The target is an XRE family transcriptional regulator from Bacteroidota, and the sequence used here may be a single domain of it. The binding site is mostly helical: a stretch near the N-terminus mixes greasy and polar side chains, and a stretch further along the chain offers leucines and a phenylalanine.

Target sequence: MPKQSSLLGTALRQQRESKKLLLRQVAAAIEVDTAFISKVERGEKRASKEQLRKLATVLDLTEPFLSKLWLADKLIETIKGEDQASEALKLAAKQLKQTI

The binder is a 118-residue nanobody with this starting sequence: QVQLQESGGGLVQPGGSLRLSCAASGSISSVNNMGWYRQVPGKERELVATIYDFGYTIFADSARGRFTISRGNAKNTVYLQMNNLKPEDTAVYYCWSLRVTDGIEETWGQGTQVTVSS

The predicted pose of the binder on its target:
């Protein structure tokens, strides 16, 4: 059975387990149910940007780190299965550098 | 498919140091994250440290301040420098990698024994 794809979810699970926290402890800290955290860790649900800030605090991670993974997950979902995905990402990256 | 090869384990006295190396080969272009887990017999594997291709690191509390993690120039090798080793660091250390494509592909090395005893 294929695993769900989530850079954010993997990082959240790794850090939660390394801190020996339970799913319900994280869920309580960010005011969601336990099932939601479990699904976010497995990549079945996407946390909101507001929830990233709360997750960073409870898990002792930085918000920029979590935001980077969150954005990467969104980009991957948007372009997976597209023949031009790699070239489109290269063009986007080039354009982004020119606007900074 | 990714293949992982660990090296650098062994026997060391308390307070000593070891440097573990892990080389990845195969379909490594999309390896996002690499790191180390360890396992004491009868217990589950636990995270020691990971490092992302953009340099962010995560350490277990037991390793923070004593261990450092780095990637080699080509990003296909990860190193774990373990300083001030304690008997409780005795375990089998496994290299781990994450490749994210259509799904999550985790790869584990064969493990290398680290023994800290006088």
């Amino acid at each position: 059975m294929p695993k769900q794809s989530s850079l954010l979810g993997t990082a959240l699970r790794q850090q939660r387990e390394s801190k020996k926290l339970l799913l319900r402890q994280v869920a309580a800290a960010i005011e969601v149910d336990t099932a939601f955290i479990s699904k976010v860790e497995r990549g079945e649900k996407r946390a909101s940007k507001e929830q990233l800030r709360k997750l960073a605090t409870v898990l002792d991670l930085t918000e920029p780190f979590l935001s980077k993974l969150w954005l990467a997950d969104k980009l991957i979902e948007t372009i997976k299965g597209e023949d031009q995905a790699s070239e489109a990402l290269k063009l986007a990256a080039k354009q982004l550098k020119q606007t900074i | 498919q990714v293949q992982l090869q660990e090296s650098g384990g062994g026997l060391v006295q308390p307070g000593g140091s070891l440097r573990l190396s892990c080389a990845a080969s195969g379909s490594i272009s999309s390896v996002n994250n690499m790191g180390w887990y360890r396992q004491v017999p009868g217990k589950e594997r636990e995270l020691v440290a990971t490092i992302y291709d953009f340099g962010y690191t995560i350490f277990a509390d037991s390793a923070r301040g004593r261990f450092t993690i780095s990637r080699g120039n080509a990003k296909n090798t990860v190193y774990l420098q373990m300083n001030n080793l304690k008997p409780e660091d005795t375990a089998v250390y496994y290299c781990w990698s994450l490749r994210v494509t259509d799904g999550i592909e985790e790869t584990w090395g064969q493990g290398t024994q680290v023994t800290v005893s006088s």

Both chains are numbered sequentially, so nanobody positions do not follow a standard antibody scheme. Every structure and every shift in binding described here is a computed prediction, with no experiment to confirm it.

In the starting model, the binder's CDR2 loop lays Y52, F54, Y56 and I58 over the target's L61, F65, K68 and L69. CDR1 and CDR3 meet the target's N-terminal stretch, while the framework reaches its Q14, S18 and K20. Each design modifies the current lead, which at first is the starting nanobody.

## Design 1: Y52A

Y52A, in the binder's CDR2, ranks far worse than the current lead. The tyrosine rests against the target's F65 and L69, a hydrophobic surface well suited to an aromatic ring. Alanine leaves only a methyl group, and the model can no longer place the binder with confidence, probably because that packing is gone.

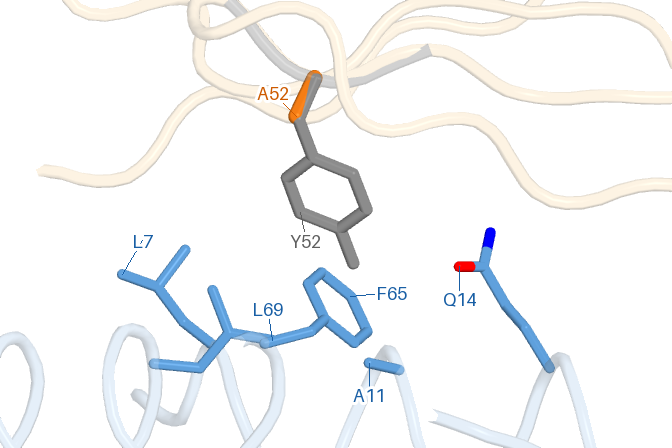
Y52A near target L7, A11, Q14, F65 and L69, with the variant laid onto the earlier pose, the old side chain in gray, the new one in orange and target residues in blue. Throughout, dashed lines are the polar contacts of just the one model drawn; only those that persist from model to model count as bonds in the text.

## Design 2: S29F, T57I and D102R

Combining S29F, T57I and D102R leaves the ranking about level. Binder positions 29 in CDR1 and 57 in CDR2 make no steady contact before or after, so their new hydrophobic side chains find no partner. In CDR3, D102 grazes the target's S5 and K80, and arginine only grazes K80, G81 and E82. Binder I58 also loses target L61, and binder L98 loses target T10, at no evident net cost. The substitutions are not kept.

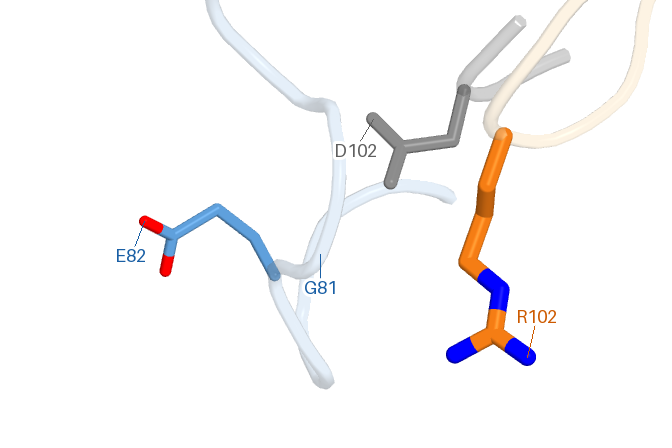
D102R beside target G81 and E82, with the old binder laid onto the new pose.

## Design 3: D102R

On its own, D102R ranks about the same as the current lead. The aspartate's faint touch on target S5 and K80 gives way to no steady contact at all. Reversing a charge near a lysine might be expected to matter, but this position seems too peripheral. The lead is unchanged.

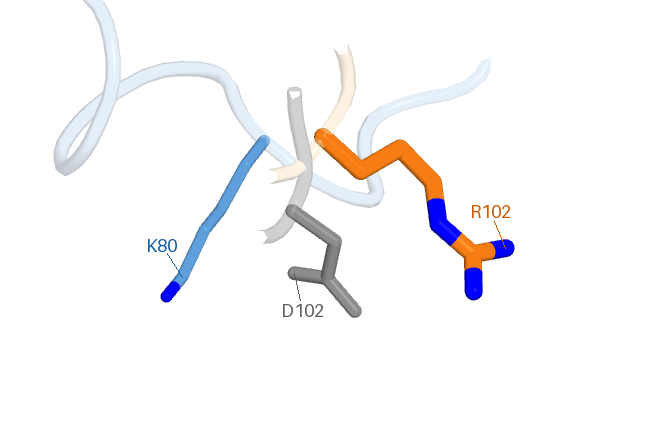
D102R with target K80.

## Design 4: T50L

With T50L, the nanobody is far less likely to bind, by the model. T50, in CDR2, only brushes the target's Q14, yet the leucine variant has no reliable pose. A larger side chain with no hydroxyl may crowd the polar glutamine, which also hydrogen bonds to binder Y37. A light contact can still mark a spot with little room to spare.

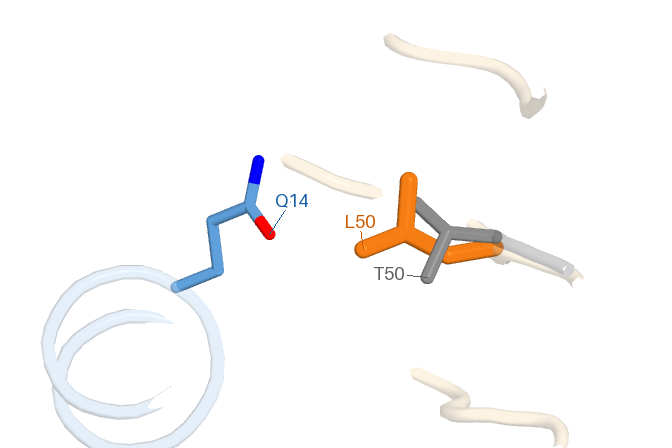
T50L with target Q14.

## Design 5: N32K

N32K, in CDR1, ranks worse. The asparagine sits against the target's L7, and with lysine the binder's placement becomes uncertain. A leucine offers nothing to offset a positive charge, so a long, charged side chain is plausibly a poor neighbor for it.

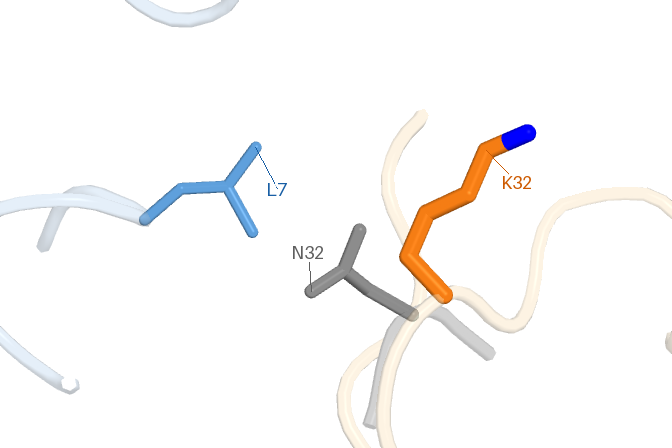
N32K with target L7.

## Design 6: Y52F, F54R and G103R

Together, Y52F, F54R and G103R rank far below the current lead. In the lead, binder Y52 and F54 share the target's F65 and L69, F54 also meets K68, and G103 in CDR3 skims K3 and S5. The variant has no trustworthy pose. Both arginines could bring positive charge near target lysines, but the loss cannot be assigned to one substitution, and the effect of removing Y52's hydroxyl stays unknown.

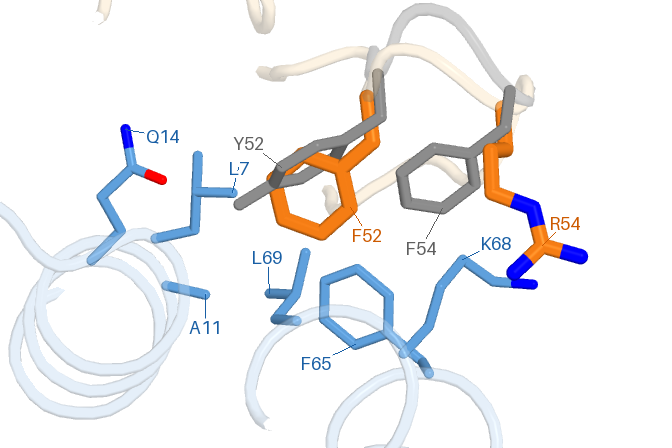
Y52F and F54R near target L7, A11, Q14, F65, K68 and L69, with the variant laid onto the earlier pose.

## Design 7: F54Y, D102F and I104V

The model rates the combination of F54Y, D102F and I104V far less likely to bind, and finds no convincing pose for it. F54Y adds a hydroxyl to a ring lying on target F65, K68 and L69. I104V shortens a CDR3 side chain resting on target S5 and S6, and D102F puts a large hydrophobic group at the rim. The changes at 54 and 104 look mild, but any of the three could be responsible.

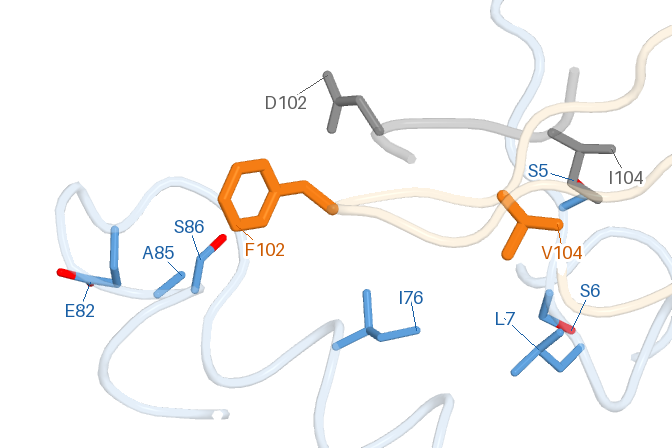
I104V and D102F with target S5, S6, L7, I76, E82, A85 and S86.

## Design 8: F54V

F54V alone ranks worse. Valine keeps no steady hold on the target's F65, K68 or L69, which suggests that being hydrophobic is not enough without the ring's reach.

The rest of the interface shifts too. Binder Y52 leaves target L69, meets A11 and hydrogen bonds to Q14, while binder I58 picks up target Q15. The framework loses E46's salt bridge to target K20 and L47's contact with target S18. The new contacts apparently do not make up for those lost.

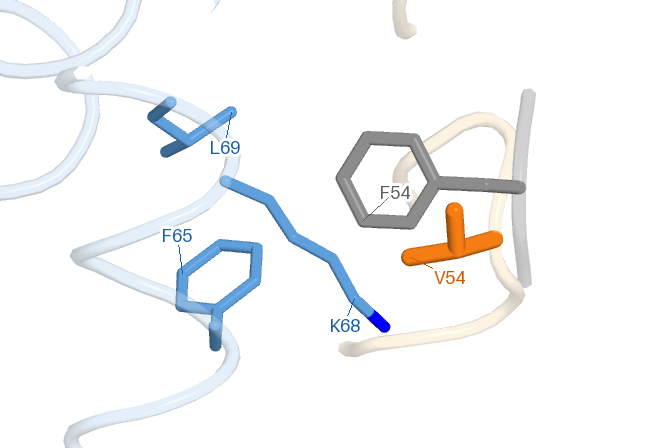
F54V with target F65, K68 and L69.

## Design 9: T50N, F54W and E106G

A design carrying T50N, F54W and E106G falls far down the ranking, with no dependable pose. It alters the binder's threonine beside target Q14, enlarges the ring on target F65, K68 and L69, and removes the CDR3 glutamate that forms a salt bridge with target K3. Crowding and the lost charge pair are both possible causes, and they cannot be separated here.

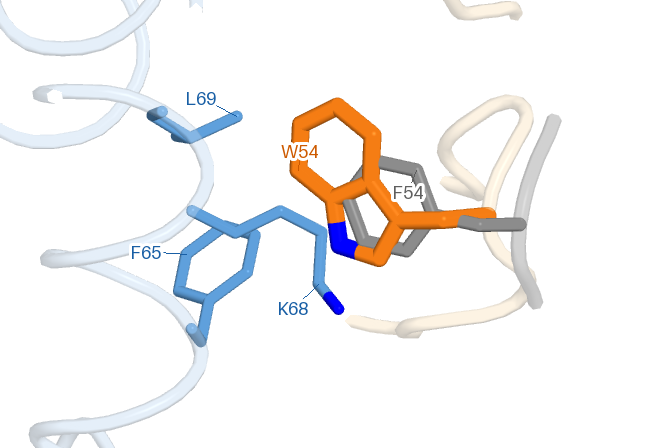
F54W near target F65, K68 and L69, with the variant laid onto the earlier pose.

## Design 10: F54W, L98P and I104Y

F54W with L98P and I104Y also ranks far worse, and the model cannot settle on a binding position. Besides the larger ring in CDR2, CDR3 changes where L98 meets target T10 and where I104 meets target S5 and S6. Proline could distort the loop's backbone and tyrosine could be too bulky, so the tryptophan need not be the cause.

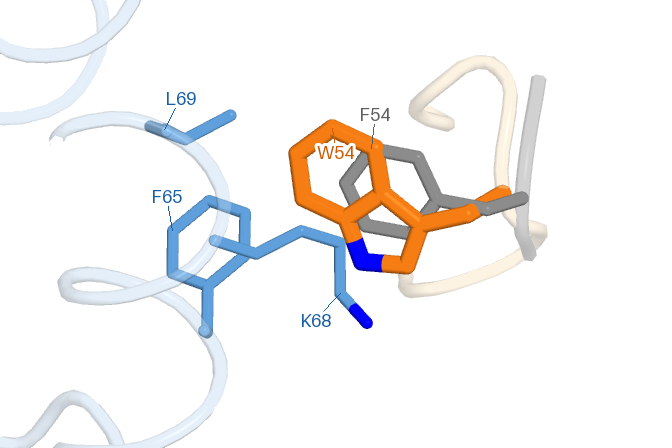
F54W alongside target F65, K68 and L69, with the variant superimposed on the earlier pose.

## Design 11: Y52S

Y52S makes the nanobody far less likely to bind, according to the model. Serine keeps a hydroxyl but lacks the ring that covers the target's F65 and L69, and no confident placement emerges. As with alanine, a small side chain seems unable to fill this space.

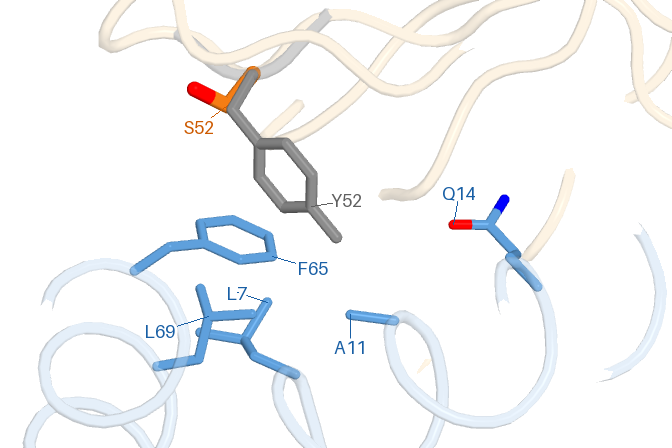
Y52S near target L7, A11, Q14, F65 and L69, with the variant laid onto the earlier pose.

## Design 12: N32R, F54W and D102Q

The set N32R, F54W and D102Q ranks worse than the current lead, and its pose is uncertain. Arginine brings a long, charged side chain to the position beside target L7, echoing N32K, while D102Q alters only a marginal contact. Every design with tryptophan at binder position 54 has lost ground, but always alongside other substitutions, so its own effect on the F65 patch is unresolved.

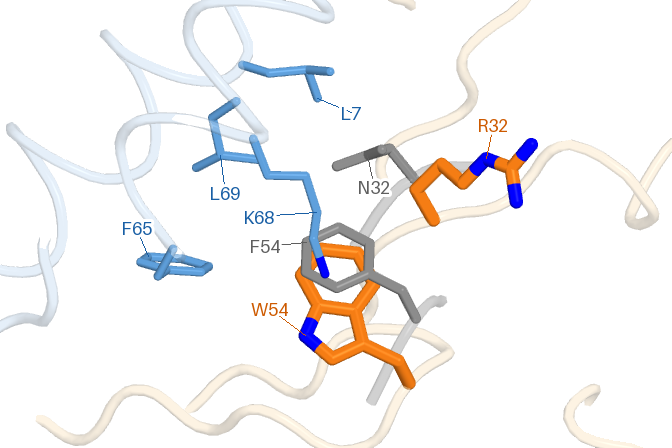
F54W and N32R with target L7, F65, K68 and L69.

## Design 13: Y52N, L98Y and E106S

Y52N, L98Y and E106S together rank far worse. The binder gives up its ring on target F65 and L69, gains bulk next to target T10, and loses the charge that pairs with target K3. No reliable pose remains. The result fits the earlier losses at position 52, although the CDR3 substitutions may contribute.

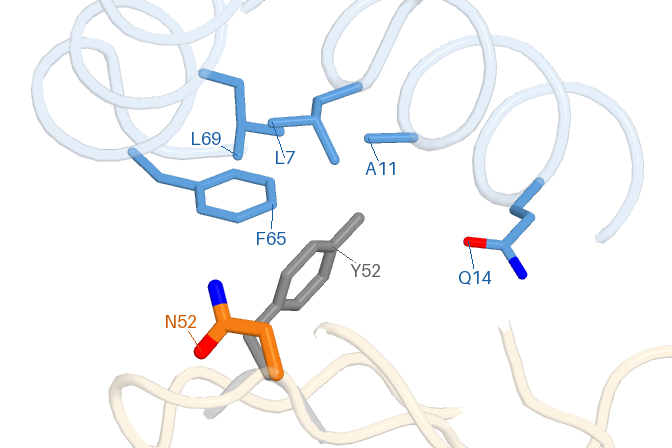
Y52N near target L7, A11, Q14, F65 and L69, with the variant laid onto the earlier pose.

## Design 14: I28V, N33A and T101G

The combination of I28V, N33A and T101G ranks better and becomes the current lead. None of the new residues touches the target steadily. Of the old ones, only N33 in CDR1 even brushed it, at Q14.

The added contacts lie elsewhere: binder Y56 now reaches target T62, L98 reaches L7, and V100 reaches I76. Smaller side chains in CDR1 and a flexible glycine in CDR3 may let the loops settle closer, but no single substitution can take the credit.

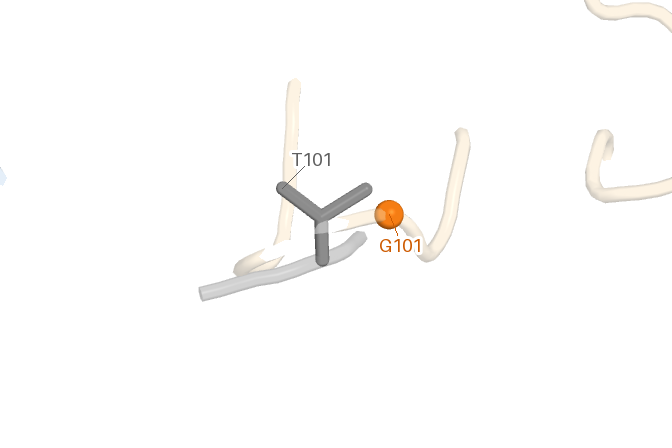
T101G, with no target residue close enough to be drawn.

## Design 15: Y52E

Added to the current lead, Y52E ranks far worse. Glutamate swaps the ring on target F65 and L69 for a negative charge, and the model loses confidence in the pose. Alanine, serine and glutamate differ widely in chemistry, so the missing aromatic surface is the simplest shared explanation. Tyrosine stays.

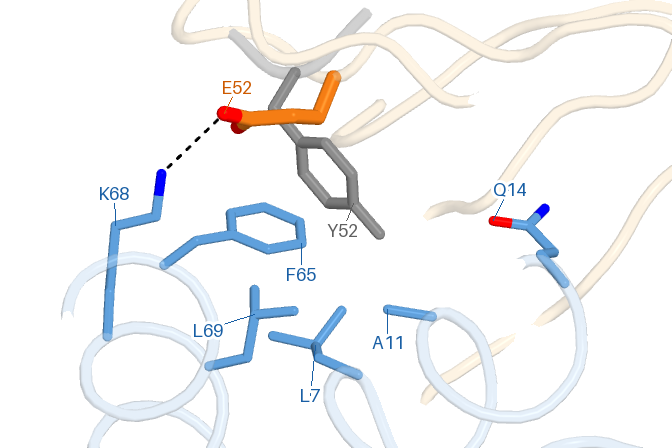
Y52E with target L7, A11, Q14, F65, K68 and L69.

## Design 16: N32V

N32V is far more likely to bind than the current lead, by the model, and is kept. Asparagine lies against the target's L7, whereas valine touches it only lightly, so direct contact does not explain the gain. A compact nonpolar residue may suit the leucine's surroundings better than an amide or lysine's charge, or it may help shape CDR1.

## What the target wants

The best design overall is design 16, which carries I28V, N32V, N33A and T101G. It ranks far better than the starting nanobody, and its predicted interface is confident.

Final sequence: QVQLQESGGGLVQPGGSLRLSCAASGSVSSVVAMGWYRQVPGKERELVATIYDFGYTIFADSARGRFTISRGNAKNTVYLQMNNLKPEDTAVYYCWSLRVGDGIEETWGQGTQVTVSS

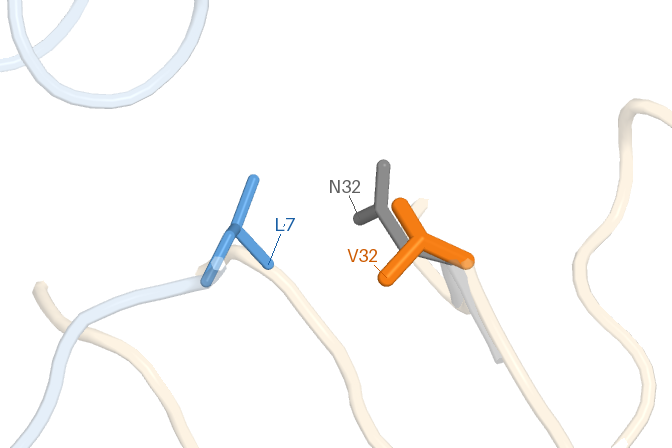
N32V with target L7.



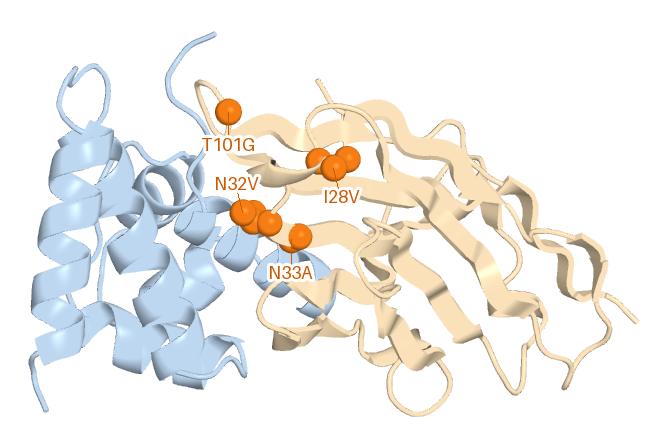
The whole final complex, with the target in pale blue, the binder in pale orange and side chains that differ from the start as orange spheres.

The predictions favor aromatic cover for the target's F65 and L69, supplied by binder Y52 and F54, the positions with the clearest evidence from single substitutions. Binder Y56 and I58 extend that cover to target L61, and Y56 also hydrogen bonds to the backbone of target T62.

The target's Q14 takes polar partners, with hydrogen bonds from binder Y37 and T50 in the final model. Nearby, binder L47 rests on target Q14 and S18, and E46 pairs with target K20. Around the target's L7, the model favors a small nonpolar residue at binder position 32. CDR3's W96, L98, V100 and I104 between them cover target S5, S6, L7, T10 and I76, though none was varied alone.

The predictions argue against replacing the rings at 52 and 54 with smaller or charged side chains, placing leucine at 50, or putting a long positive side chain at 32. They show no benefit from reversing the charge at 102 or from adding hydrophobic bulk that does not reach the target.